# Reading the interface between a minibinder and AhpD

The target is the alkyl hydroperoxide reductase AhpD from the PVC group of bacteria: MSALESLRDKLPEAAKDLKLNLQAILRPENLTQDQVWGCVLASAFFLGDEALTLALVEEGRANAVTEELIDDARAAASIMGMNTVYYRFRHLVEKESYNSIPPRLRMMRMSQLKTDKATFELMSMSCAALAGCGMCLQAHEATLVQHGISEAGVNDSIRIAAVLSGVKIALSIPA

The starting design is a 65-residue minibinder: NDEIIDAIIDFVKRYAKTPEQAITIGQHGFAEYVAELEDLDEEEEDELFYKLYQALKKYIEEKNQ

Folding the sequences together gives this model.
């Protein structure tokens, strides 16, 4: 039994639609296989559920996902955990003077990506959706379009985040 | 350095639809660009950030007139 099938078996009958959706999001449609798995893993890391994370990492490795991709997904989730707090503050405080203050939030990983910029940006986009960071979503969408990612591809990254968010909730519900 | 600011402003002009988006997209672009610079110290980063902020504000004000 694959790690994915074991994970799906843990979902309650009430989450039956999520069993189907979890399988469906893994098919490359408007994103490459690496881009799909990048979004899946970054979303799992961002959500922070151990069982979900371990199962998806194991499944990814069984499907030729590289250690480089996994590590970039860790970095994207970590950086977006920081950035979504900061930039939601910048938006929610509604005070222009904060926009003149340098953030001084180091992101040296951005010059040392192990995969590529478009894939990392998609990982970050999925995390921005999970955090509900409107400013982050707008910035990442603009950059993704600049890198040639279609709106359908951007939407795929959001669908992946949405399904995994629901799966995390379903796994936490007592049988 | 000024070439970088001009490039970011050009990107903002193409993609930002609101003043909030202009700030957000511009400062996101700066954060990504600065990560690629190897020889910039903290004071130089702050000065470059402030130059970008002033350029963004100027663009937004000109747009509102």
């Amino acid at each position: 039994m694959s790690a994915l099938e074991s994970l799906r078996d843990k979902l309650p009958e009430a989450a039956k639609d999520l069993k189907l959706n979890l399988q469906a999001i893994l098919r490359p449609e408007n994103l490459t296989q690496d881009q799909v798995w990048g979004c899946v893993l970054a979303s799992a890391f961002f959500l922070g559920d151990e069982a979900l994370t371990l199962a998806l990492v194991e499944e990814g490795r069984a499907n030729a996902v590289t250690e480089e991709l996994i590590d970039d997904a860790r970095a994207a989730a970590s950086i977006m955990g920081m950035n979504t707090v900061y930039y939601r503050f910048r938006h929610l405080v509604e005070k222009e003077s904060y926009n003149s203050i340098p953030p001084r939030l180091r992101m040296m990983r951005m010059s040392q990506l192990k995969t590529d910029k478009a894939t990392f940006e998609l990982m970050s986009m999925s995390c921005a959706a999970l955090a509900g960071c409107g400013m982050c979503l707008q910035a990442h969408e603009a950059t993704l379009v600049q890198h040639g990612i279609s709106e359908a591809g951007v939407n795929d990254s959001i669908r992946i985040a949405a399904v995994l968010s629901g799966v995390k909730i379903a796994l936490s519900i007592p049988a | 350095n000024d070439e970088i600011i001009d490039a970011i402003i050009d990107f903002v002009k193409r993609y930002a639809k609101t003043p909030e988006q202009a700030i957000t997209i511009g400062q996101h672009g700066f954060a990504e660009y600065v990560a690629e610079l190897e020889d910039l110290d903290e004071e130089e980063e702050d000065e470059l950030f402030y130059k970008l902020y002033q350029a963004l504000k100027k663009y937004i004000e000109e747009k509102n007139q």

The site includes a target loop, I101 to M107, rich in proline and arginine, and a helical stretch from M135 to Q146. The binder's first helix rests on that stretch, its third follows the loop, and its second crosses the surface between them.

All effects on binding are estimated from modeled structures and have not been tested experimentally. Each mutant is made from the working design, the best so far, and compared with it.

## Around the target's proline-rich loop

The first mutant combines F to S at position 11, D to W at position 46 and F to M at position 49, and is predicted to weaken binding greatly. In the working design, binder F11 rests on target A142 and Q146, D46 forms a salt bridge with target R104, and F49 covers target S100 to P103. The mutant cannot be placed reliably. Losing aromatic surface and a charge pair may explain this, but no single substitution can be blamed.

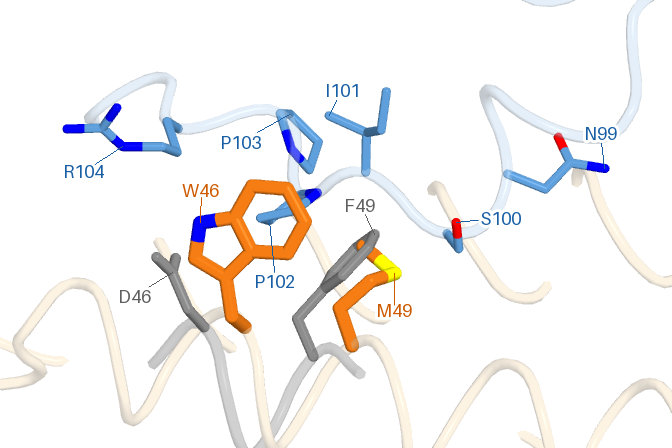
F to M at position 49 and D to W at position 46 beside target N99 to R104, with old side chains gray, new ones orange and target residues blue. Each close-up shows one of several predicted models, with close polar atoms joined by dashes; some don't hold up in repeat predictions, and the text doesn't count them.

With Q to L at position 27, the predicted interaction suffers badly. Binder Q27 hydrogen-bonds to target R90 and the backbone of target N99. Leucine is similar in size, but its side chain can make neither bond, and the mutant has no dependable pose. This spot appears to need a polar tip.

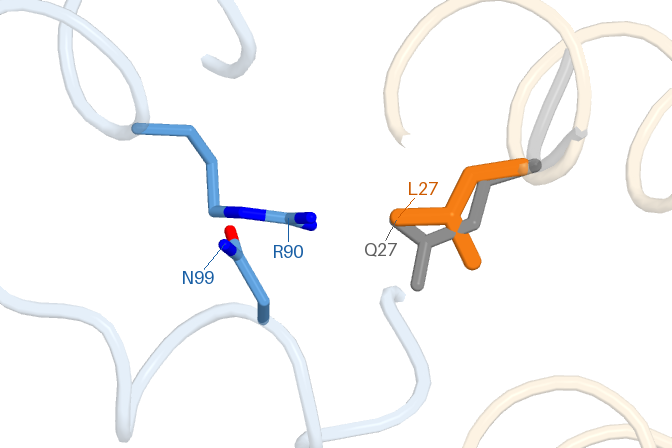
Q to L at position 27, overlaid on the working design's pose, near target R90 and N99.

Following E to D at position 32, the complex shows essentially unchanged predicted binding. The shorter side chain loses contact with target M110, while its negative charge stays close to target E121. Any repulsion there probably persists, and the working design keeps E32.

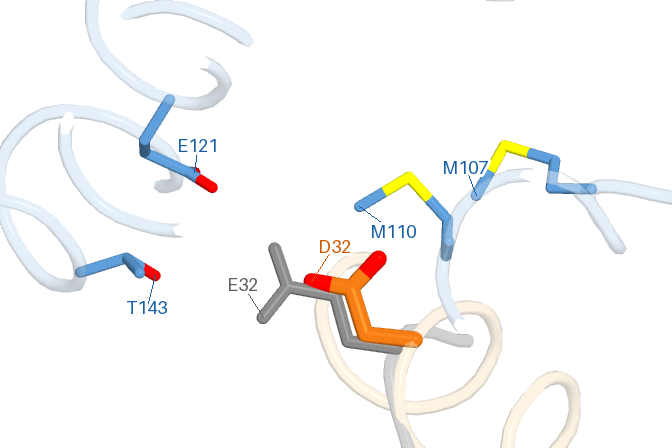
E to D at position 32 among target M107, M110, E121 and T143.

Together, I to K at position 25, F to Y at position 49 and Y to F at position 53 are expected to weaken binding. Binder I25 normally touches target A142, F49 lines the loop, and Y53 hydrogen-bonds to target E96. The new contacts are uncertain, but putting a charge against alanine and removing the Y53 hydroxyl are both plausible costs.

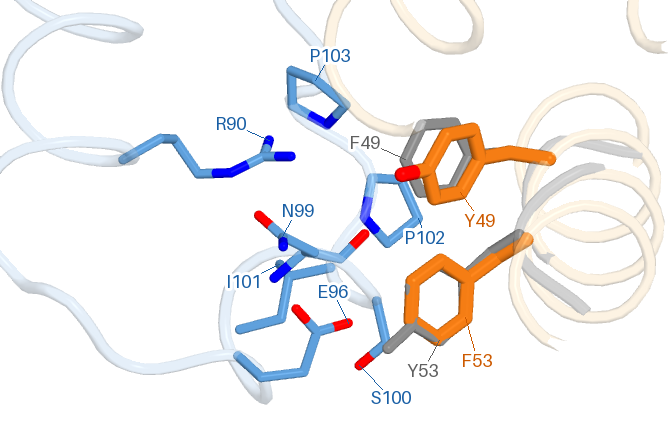
F to Y at position 49 and Y to F at position 53, overlaid on the working design's pose, near target R90, E96 and N99 to P103.

The modeled interaction suffers in the mutant with E to K at position 20, E to V at position 36 and F to H at position 49. Binder H49 gains hydrogen bonds to the backbone of target S100 and I101, and V36 meets target M107, M110 and S111. However, the binder loses E20's hydrogen bond to target H91 and E36's salt bridge to target K117. Its Q27 also lets go of target R90 and shifts from the backbone of N99 to the side chain. These polar losses seem to outweigh the gains.

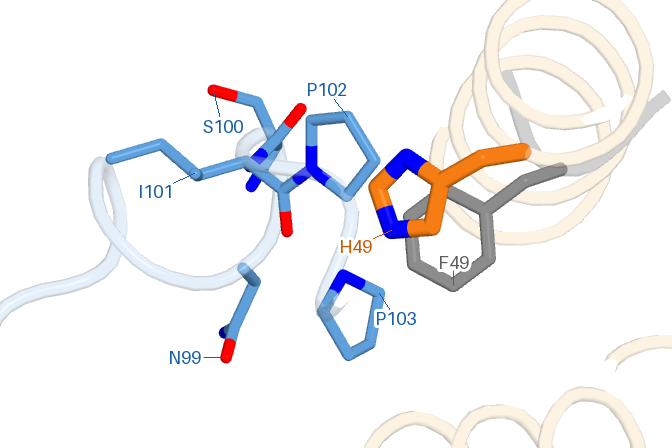
F to H at position 49 against target N99 to P103.

## The target's arginines and their neighbors

Following E to R at position 42, predicted binding is about the same, and the substitution is not kept. Binder R42 lies against target R104 as the glutamate does, but brings a positive charge close to both R104 and R106. The contacts do not explain why this is tolerated.

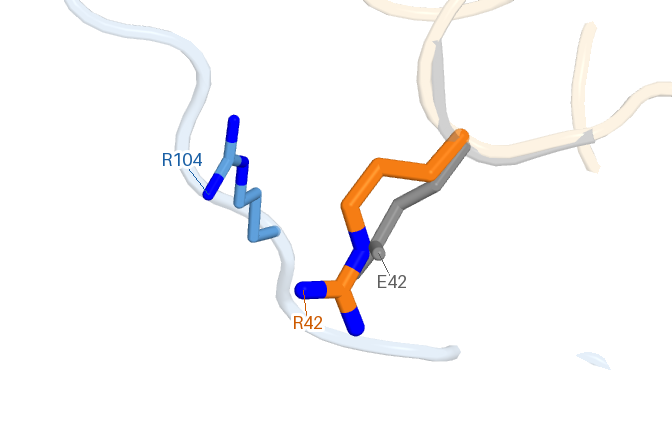
E to R at position 42 next to target R104.

On its own, F to Y at position 49 leaves computed binding roughly unchanged. The ring still covers the loop and adds hydrogen bonds to target R90 and the N99 backbone, but binder Q27 loses those same bonds. This looks like an exchange of partners with little net gain, and F49 stays.

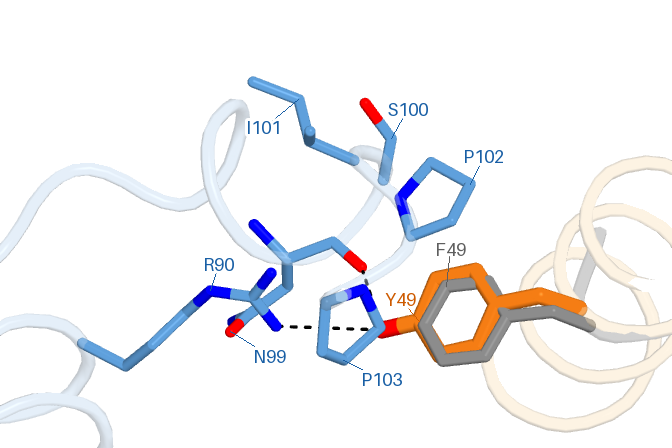
F to Y at position 49 with target R90 and N99 to P103.

With F to A at position 11, E to D at position 42 and D to W at position 46, the interaction is predicted to suffer severely. No trustworthy pose emerges. Like the first mutant, this one removes both the ring facing target A142 and the acid paired with target R104, so their effects cannot be separated.

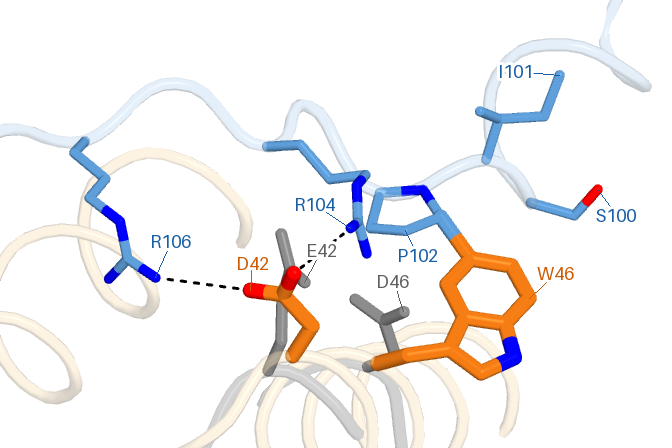
D to W at position 46 and E to D at position 42 near target P102, R104 and R106.

After E to D at position 42 alone, the complex shows much the same predicted binding. The binder trades packing against target R104 for a salt bridge to target R106, apparently an even exchange. The starting sequence remains the working design.

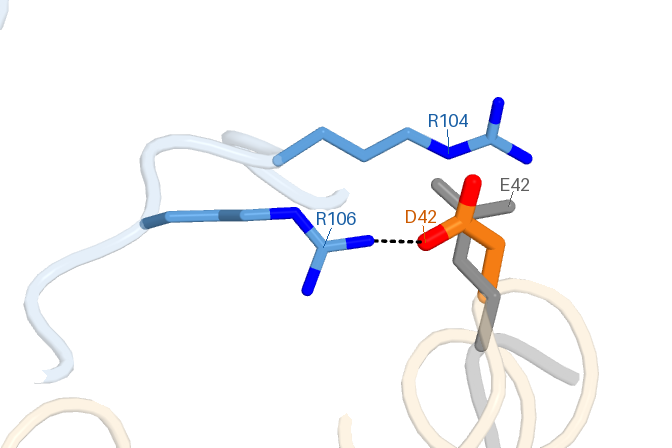
E to D at position 42 beside target R104 and R106.

Combining T to W at position 24, Q to N at position 27 and E to D at position 36 weakens predicted binding. The mutant's placement is unclear, so explanations are tentative. Tryptophan may crowd target M135, where threonine fits, while the shorter amide and acid may fall short of target R90 and K117.

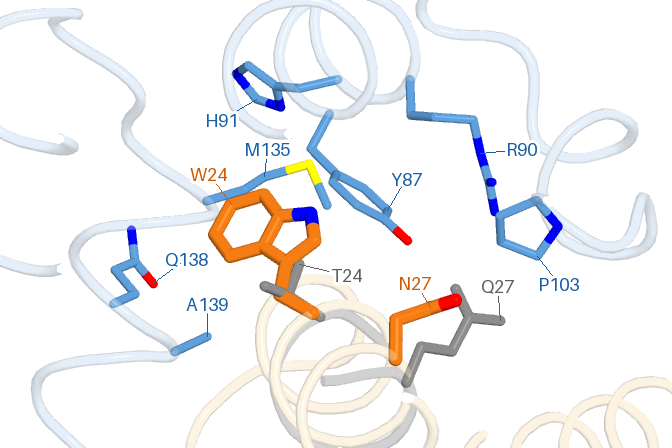
T to W at position 24 and Q to N at position 27 near target Y87, R90, H91 and M135.

The computed interaction suffers greatly with F to V at position 11, I to K at position 23 and D to N at position 46. Valine offers target A142 less surface, lysine replaces the binder's nonpolar contact with target N99, and asparagine cannot form a salt bridge with target R104. Any of these could contribute, and there is no reliable pose to distinguish them.

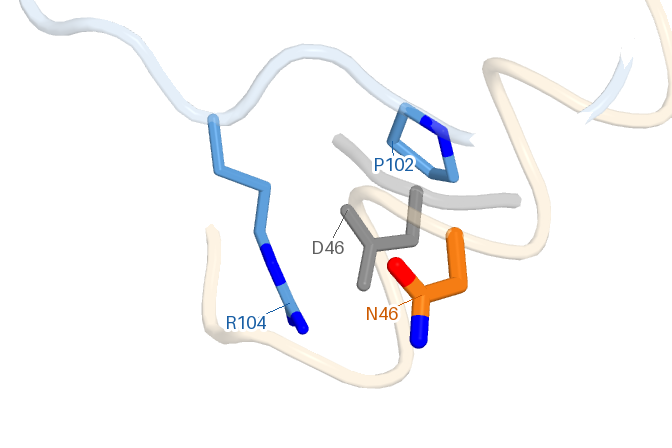
D to N at position 46 beside target P102 and R104.

## The surface from target Y87 to M107

Following H to V at position 28, A to Q at position 31 and L to I at position 40, the complex shows improved predicted binding. Binder V28 gives up histidine's hydrogen bond to target E121, but keeps target A139 and gains Y87 as packing partners. Where binder A31 only grazes target M107, Q31 lies against it and hydrogen-bonds to target Y87 and the L105 backbone. Binder I40 merely brushes target R106.

A closer fit around Y87 is a likely explanation, even though binder E20, I23 and E42 lose contacts. None of the substitutions is tested alone, and all three enter the working design.

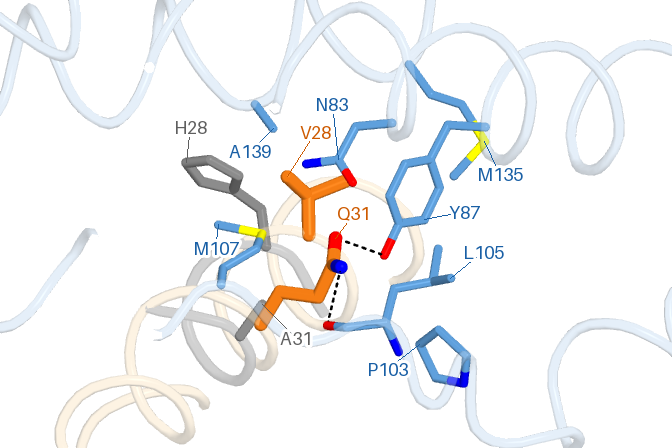
H to V at position 28 and A to Q at position 31 among target Y87, L105, M107 and A139.

In this background, E to D at position 42 is predicted to strengthen binding and is carried forward. Binder E42 now hardly reaches the arginines, whereas D42 rests against target R104 and forms a salt bridge with R106. Elsewhere, binder Y53 loses its bond to target E96. The same substitution is neutral in the starting design, perhaps because there the glutamate has a contact to lose.

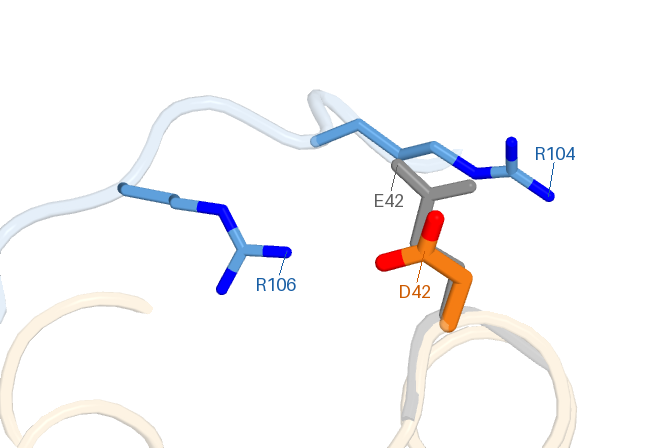
E to D at position 42 with target R104 and R106.

With R to K at position 14, Q to N at position 31 and E to K at position 47, the expected interaction suffers. Binder positions 14 and 47 make no lasting target contact before or after. Binder N31 keeps the hydrogen bond to target Y87, but loses packing against that ring and the bond to the target's L105 backbone. Shorter reach is the likeliest cause, though the other substitutions may act indirectly.

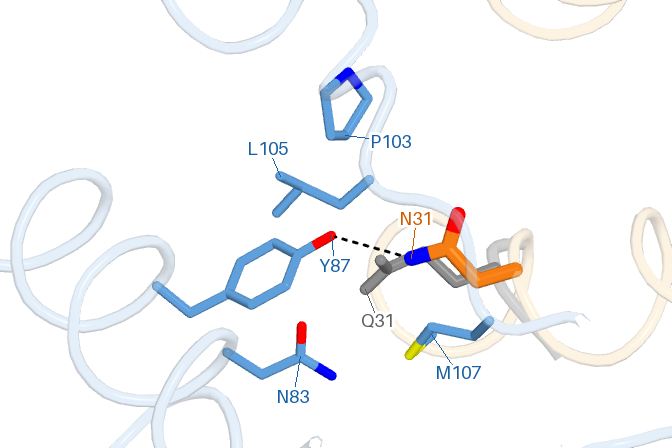
Q to N at position 31 near target N83, Y87, L105 and M107.

## The binder's first helix and target A142

After Y to Q at position 15, the complex shows impaired predicted binding. Binder Y15 spans target A142, V145 and Q146, while glutamine touches only A142. Binder F11 also slips away from target T143. The smaller, more polar side chain seems to leave this patch poorly covered.

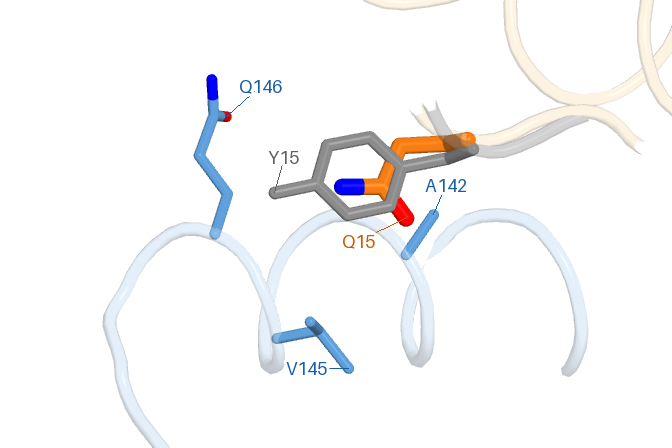
Y to Q at position 15 against target A142, V145 and Q146.

Together, F to L at position 11, Y to Q at position 15 and A to G at position 35 strengthen predicted binding, and all are kept. Binder L11 holds target A142 and Q146, and Q15 now reaches target V145 as well as A142. Binder G35 largely withdraws from target M107 and M110, while binder E32 and E36 gain contacts with these methionines and Q31 adds a hydrogen bond to target N83.

Smaller side chains may let the helices settle differently. Because Q15 alone is unfavorable, the gain presumably depends on position 11, position 35 or the combination.

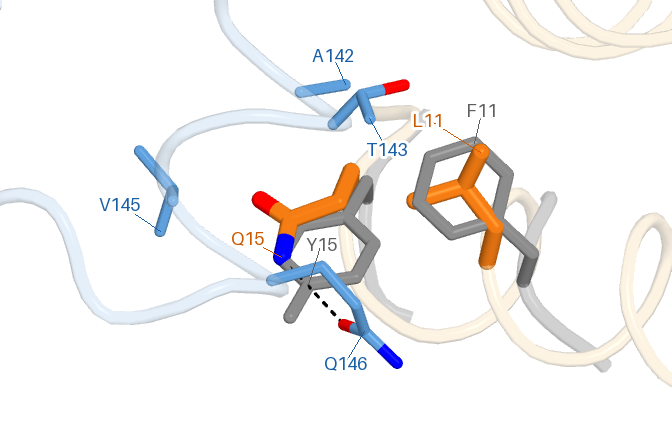
Y to Q at position 15 and F to L at position 11 against target A142, T143, V145 and Q146.

## What this target wants from a binder

The best design overall, predicted to bind far better than the start, is: NDEIIDAIIDLVKRQAKTPEQAITIGQVGFQEYVGELEDIDDEEEDELFYKLYQALKKYIEEKNQ

It carries L11, Q15, V28, Q31, G35, I40 and D42 in place of the original binder residues.

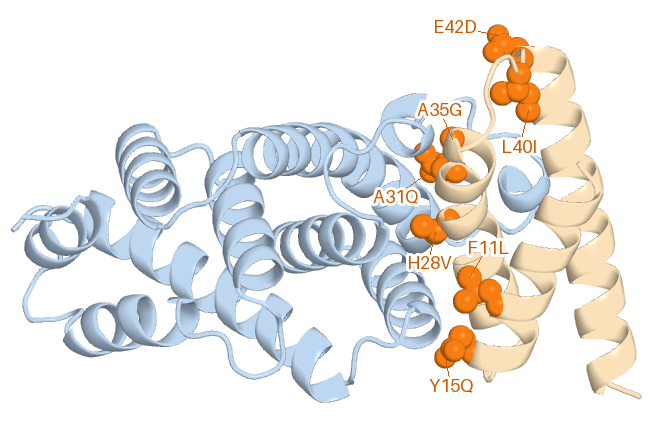
The final complex, with the target pale blue, the binder pale orange and side chains that differ from the start as orange spheres.

The predictions favor polar side chains with enough reach on the binder's middle helix: Q27 for target R90 and the N99 backbone, and Q31 for target N83, Y87 and the L105 backbone. Nearby, compact, nonpolar V28 fits against target Y87, M135 and A139, while binder E36 pairs with target K117.

Along the loop, the favored design places short acids at binder positions 42 and 46 against target R104 and R106, and an aromatic ring at position 49 over the prolines, where phenylalanine and tyrosine do about equally well. Nonpolar binder residues 11 and 25 cover target A142.

The predictions argue most directly against leucine at position 27, and against glutamine at position 15 without its accompanying substitutions. They also disfavor mutants that shorten Q27 or Q31, or that pair a small residue at position 11 with loss of the acid at 46, although that evidence comes only from combined substitutions.